Client: The target is RNA 2',3'-cyclic phosphodiesterase from Pseudomonadota: MESKEKETVLRLFFALWPNTVERTALAAWQPPLRESCGGRAMLPDTLHTTLVFVGNVAEHRLETLRLAAQEVSGRGFGLDLTEAHYWGHNHIVYAAPQTVPVQLADLVIDLEHSLRKHRFHFEQRPYKPHVTLLRNAQWSEASLPAMRTVRWRIEDFVLVHSLSDEQGARYEVLARFPLQGGD

The starting minibinder is: GLNPARLKAGFEKELGLSPKEAQEVLNHVQERFTGEVTYQEFANFMYVYFDPTDVNRLFDRGLEIIYENASQ

Consultant: All the structures and outcomes we discuss are computed, and none is a laboratory measurement.

Client: The first candidate changes the binder's Phe33 to Ala. This loop residue only grazes the target's Glu123. What happens?

Consultant: The predicted effect is negative, and the binder has no reliable placement on the target. So faint a contact hardly explains that; the ring may support the binder's own fold. Phe33 stays.

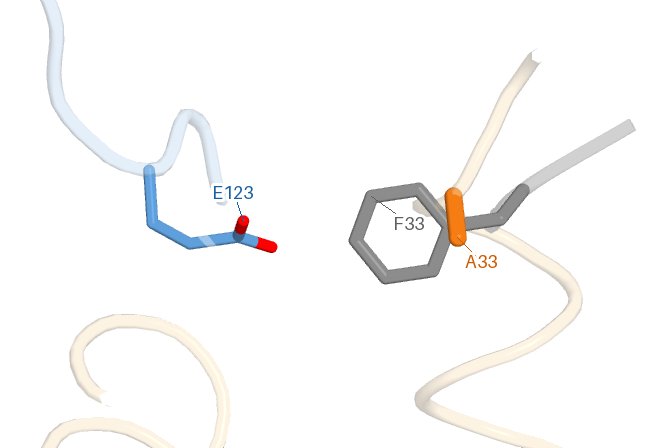
Phe33 to Ala near the target's Glu123, with the old side chain gray, the new one orange and target residues blue. Throughout, dashed lines are the polar contacts of just the one model drawn; the text counts only contacts that most of the models share.

Client: What about Asp51 to Gln? This loop aspartate hydrogen bonds to the target's His130 and Thr132 and forms a salt bridge with Arg135.

Consultant: The predicted effect is neutral. Gln keeps the His130 bond and rests against the target's Trp87, but loses the Thr132 bond and the salt bridge. The binder's Val55 also gains a backbone bond to the target's Ala169, while its Arg57 loses a bond to Ser164. Gains and losses may cancel, and Asp51 remains.

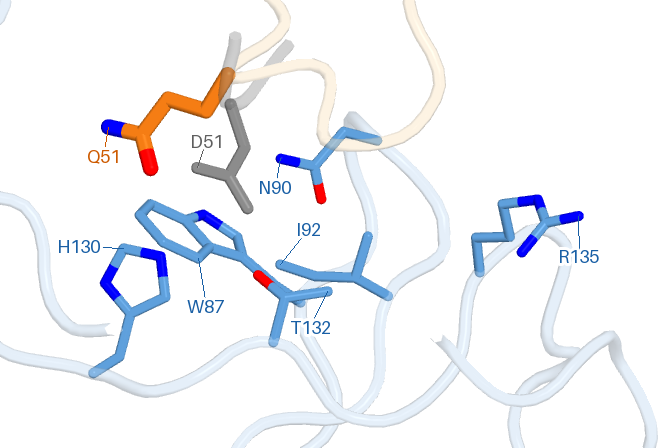
Asp51 to Gln among the target's Trp87, His130, Thr132 and Arg135.

Client: Phe45, in the binder's third helix, lies against the target's Glu123. How does Phe45 to Val fare?

Consultant: Its predicted effect is negative, with no dependable bound arrangement. Valine is short and branches close to the backbone, so it probably fills the space poorly and suits the helix less. Phe45 is kept.

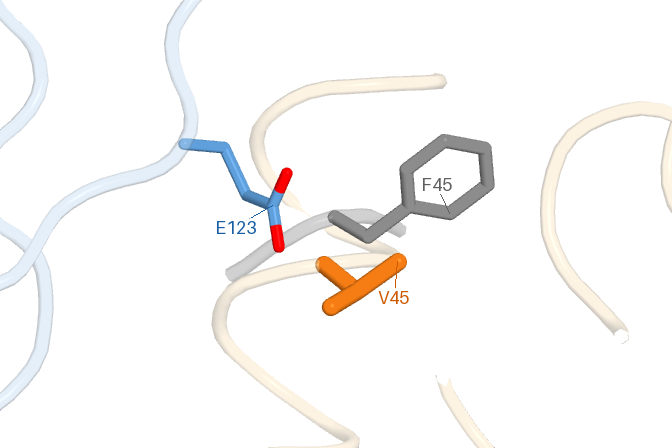
Phe45 to Val beside the target's Glu123.

Client: And Pro52 to Leu, in the loop after that helix? The proline sits against the target's Phe53.

Consultant: Here the predicted effect is positive, making this the best design so far. Leu only brushes the target's Phe53 and Arg135, but the binder's neighboring Thr53 now meets Phe53 and gains hydrogen bonds to Ser162 and Tyr171. Some contacts with the target's His48 and Ser164 go. Removing the rigid proline may let the loop settle better.

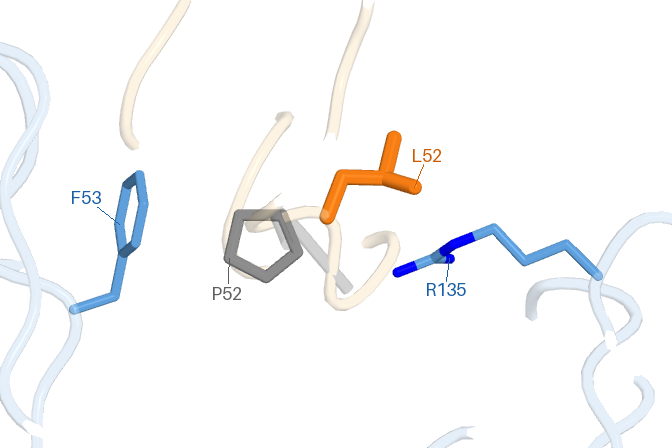
Pro52 to Leu with the target's Phe53 and Arg135.

Client: With Leu52 in place, what does Phe45 to Leu do where the ring meets the target's Glu123?

Consultant: The prediction is essentially unchanged. Leu makes the same contact, suggesting that a sufficiently long, helix-friendly hydrophobic side chain can replace the ring. With nothing gained, Phe45 stays.

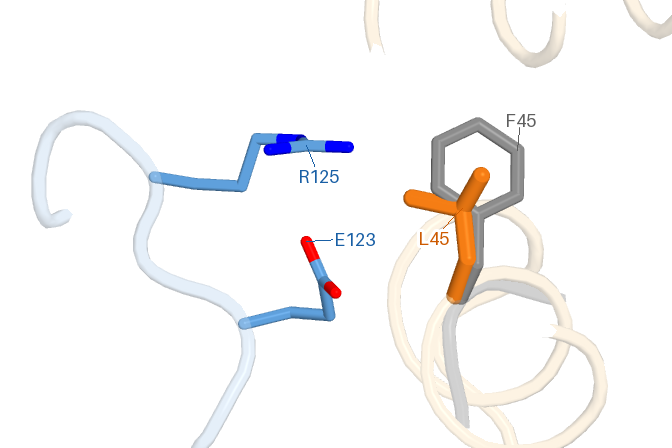
Phe45 to Leu near the target's Glu123 and Arg125.

Client: Glu68, in the binder's fourth helix, has no lasting contact with the target. What comes of Glu68 to Arg?

Consultant: The predicted effect is positive, and Arg68 joins the best design so far. It makes no lasting contact either, though the binder's Asp54 gains a hydrogen bond to the target's Tyr171. The contacts do not explain how this charge reversal helps.

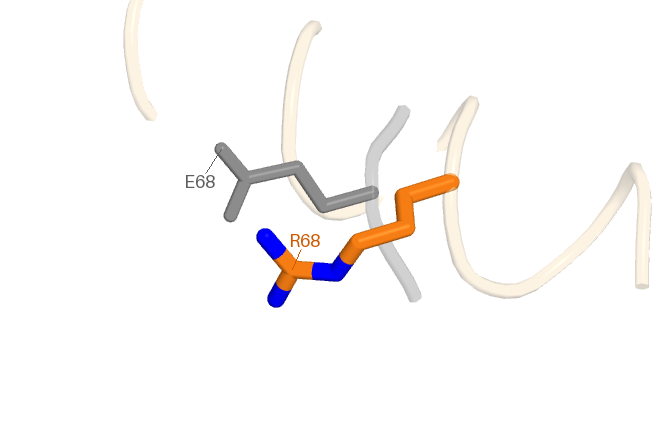
Glu68 to Arg, with no target residue close enough to draw.

Client: In the same helix, Asp60 forms a salt bridge with the target's Arg11. What about Asp60 to Asn?

Consultant: That has a negative predicted effect. Asn hardly reaches Arg11, the binder's Val55 loses its contact with that arginine, and the Asp54 bond to Tyr171 disappears. Since Asn is similar in shape but neutral, the charge is probably what matters. Asp60 is retained.

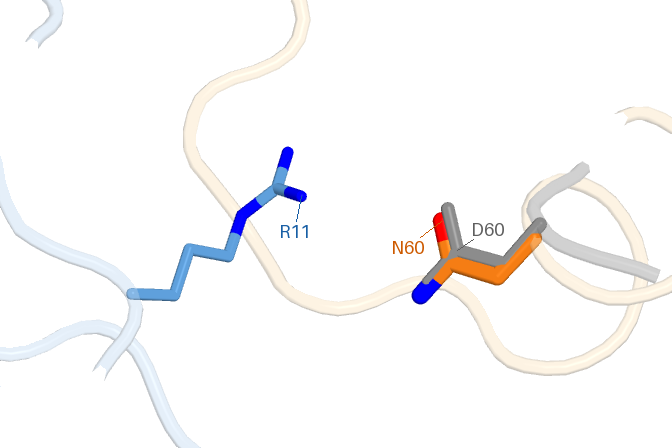
Asp60 to Asn facing the target's Arg11.

Client: How about His28 to Glu, in the binder's second helix? The histidine makes no consistent target contact.

Consultant: The predicted effect is positive, so Glu28 is carried forward too. It lightly touches the target's Arg125. An acid near that arginine could be electrostatically favorable, although no salt bridge appears.

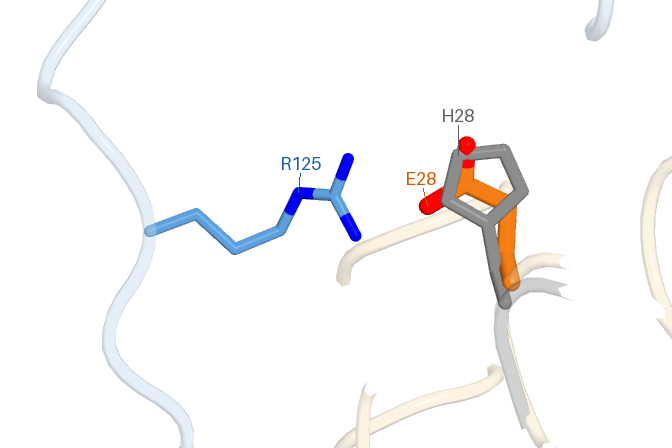
His28 to Glu near the target's Arg125.

Client: The best design so far now has Leu52, Arg68 and Glu28. Its Phe50, in the third helix, rests on the target's Asn90. What does Phe50 to Leu give?

Consultant: A strongly negative predicted effect. Leu still meets Asn90, but contacts shift along the binder's loop: Thr53 stops resting on the target's Tyr171, and Asp54 leaves Ala169 and pairs with Arg135. The broad, flat ring may help position that loop, so Phe50 stays.

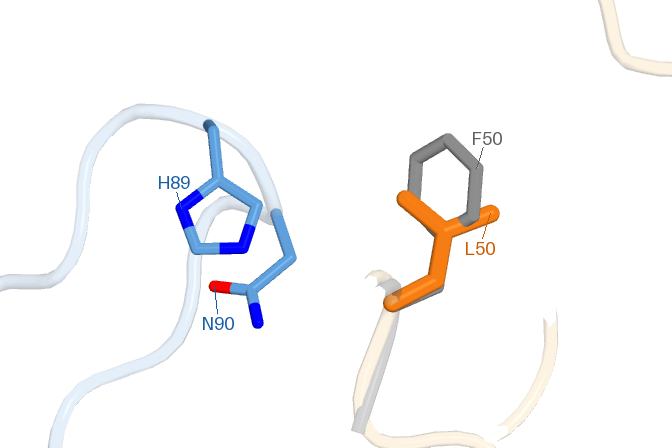
Phe50 to Leu beside the target's His89 and Asn90.

Client: Val48, also in that helix, nestles against the target's Phe53, Glu123 and Arg125. What happens with Val48 to His?

Consultant: The predicted effect is negative by a wide margin. His touches Glu123, Gln124 and Arg125 and makes a backbone hydrogen bond with Arg125, but loses Phe53. The binder's Asp51 also loses its salt bridge to Arg135. A larger, polar ring probably cannot fit where valine does, and the change is dropped.

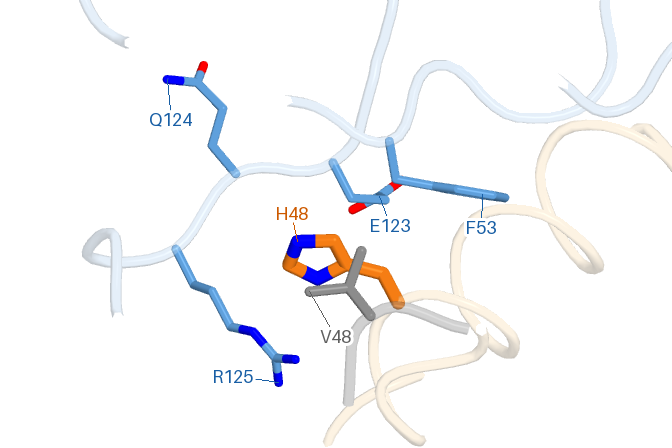
Val48 to His among the target's Phe53, Glu123, Gln124 and Arg125.

Client: Back at the ring that rests on the target's Asn90, what about Phe50 to Ala?

Consultant: The predicted effect is strongly negative. A backbone hydrogen bond to Asn90 replaces the packing, the binder's Val55 loses its hold on the target's Ser162, and Asp54 again pairs with Arg135. Together with the leucine result, this suggests the position needs the ring's size or shape. Phe50 remains.

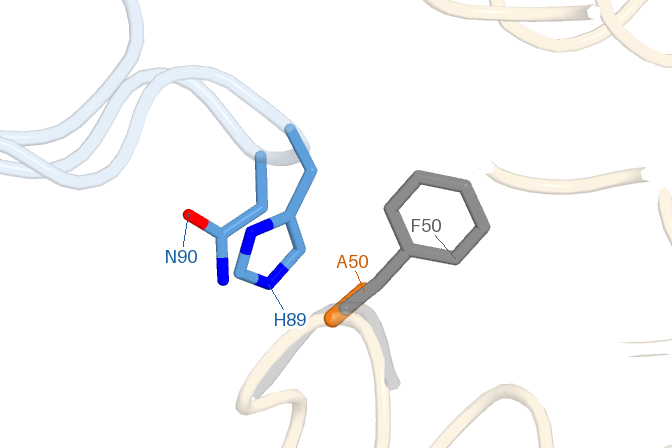
Phe50 to Ala beside the target's His89 and Asn90.

Client: And Phe45 to Pro, at the helical position lying against the target's Glu123?

Consultant: This gives a large negative predicted effect, and the binder's position becomes uncertain. Proline lacks the backbone hydrogen a helix needs, so it likely distorts a helix that carries much of the interface. Phe45 is kept.

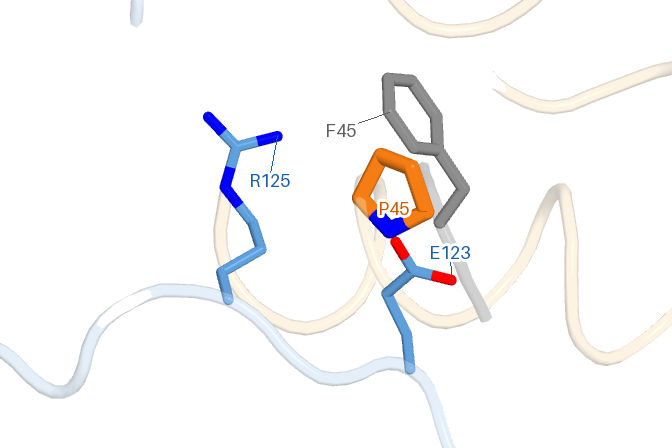
Phe45 to Pro, overlaid on the earlier design's pose, with the target's Glu123 and Arg125.

Client: Gln40, earlier in the third helix, hydrogen bonds to the backbone of the target's Asn56. How does Gln40 to Phe do?

Consultant: Its predicted effect is sharply negative. Phe leans on Asn56 but cannot supply that bond, and the binder's Asp51 loses its contact with the target's Ile92 and its salt bridge to Arg135. Trading a polar anchor for a bulky ring may shift the whole binder. Gln40 stays.

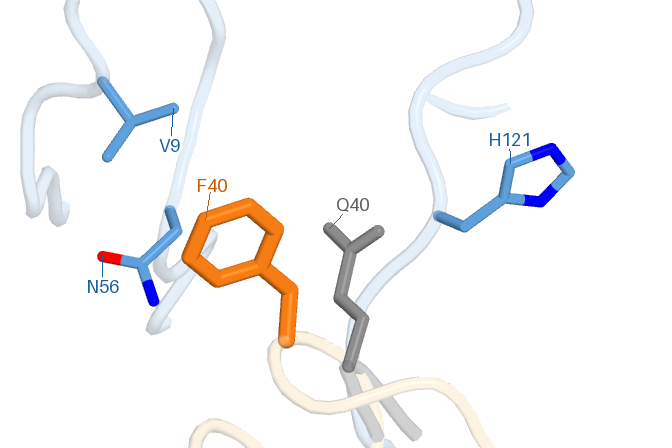
Gln40 to Phe near the target's Val9, Asn56 and His121.

Client: What about Val48 to Tyr, where valine meets the target's Phe53, Glu123 and Arg125?

Consultant: The predicted effect is heavily negative. Tyr keeps Glu123 and Arg125 but, like His, loses Phe53, and the binder's Phe50 comes away from the target's Asn90. Both rings seem too large for this spot, so Val48 is retained.

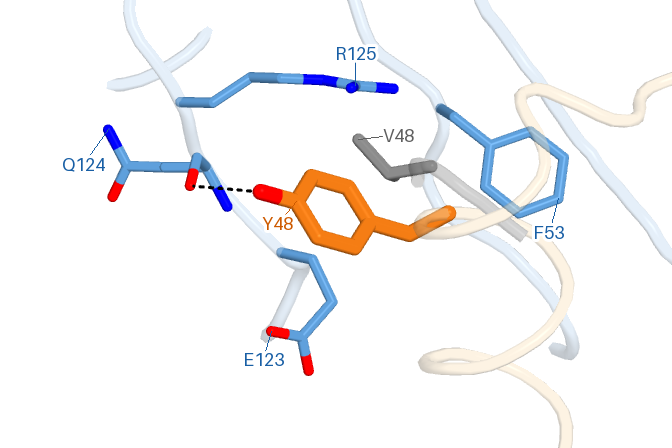
Val48 to Tyr among the target's Phe53, Glu123, Gln124 and Arg125.

Client: The binder's Glu28 just brushes the target's Arg125. What does Glu28 to Asp do?

Consultant: The predicted effect is neutral. The shorter Asp has no persistent target contact, while the binder's Phe50 gains a backbone hydrogen bond to the target's Arg135. Touching Arg125 thus seems unnecessary; the earlier gain may come from the negative charge or from removing histidine. Glu28 stays.

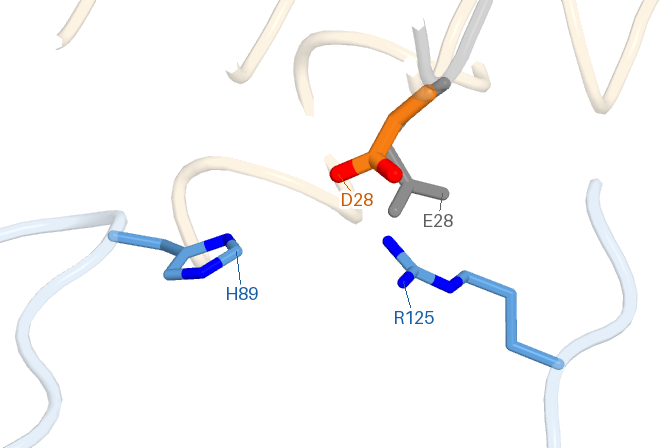
Glu28 to Asp near the target's His89 and Arg125.

Client: Which design comes out best overall?

Consultant: The one combining Pro52 to Leu, Glu68 to Arg and His28 to Glu. It is predicted to be far better than the start, with a confidently modelled interface.

Its sequence is: GLNPARLKAGFEKELGLSPKEAQEVLNEVQERFTGEVTYQEFANFMYVYFDLTDVNRLFDRGLEIIYRNASQ

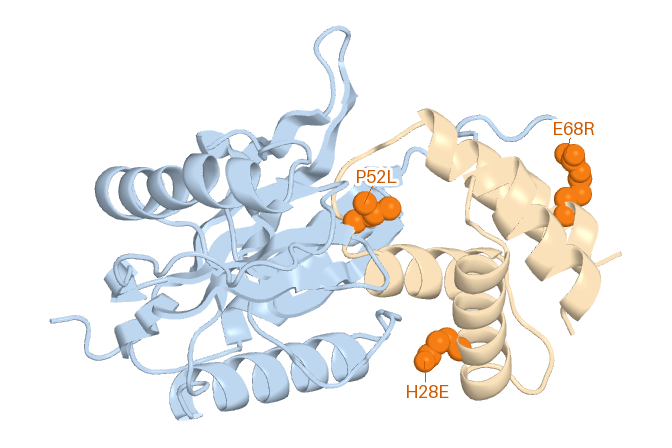
The whole final complex, with the target pale blue, the binder pale orange and side chains that differ from the start as orange spheres.

Client: What does this target want from a binder?

Consultant: The predictions favor an interface carried by the binder's third helix and the following loop. In the helix, they favor a hydrogen-bonding Gln40 at the target's Asn56, Phe or Leu at position 45 against Glu123, a compact hydrophobic Val48 against Phe53, and an aromatic Phe50 on Asn90.

In the loop, they favor a polar residue at 51, Asp or Gln, reaching the target's His130, and Leu over Pro at 52. The binder's Thr53, Asp54 and Val55 then contact the target's Tyr171, Ala169 and Ser162, though those positions are not varied. Beyond the loop, an acid at 60 pairs with the target's Arg11. An acid at 28 and Arg at 68 are also favored, despite little or no direct contact.

The changes to avoid, by these predictions, are rings at 40 or 48, smaller side chains at 50, Val or Pro at 45, loss of the charge at 60, and trimming Phe33 to Ala, however little it appears to touch.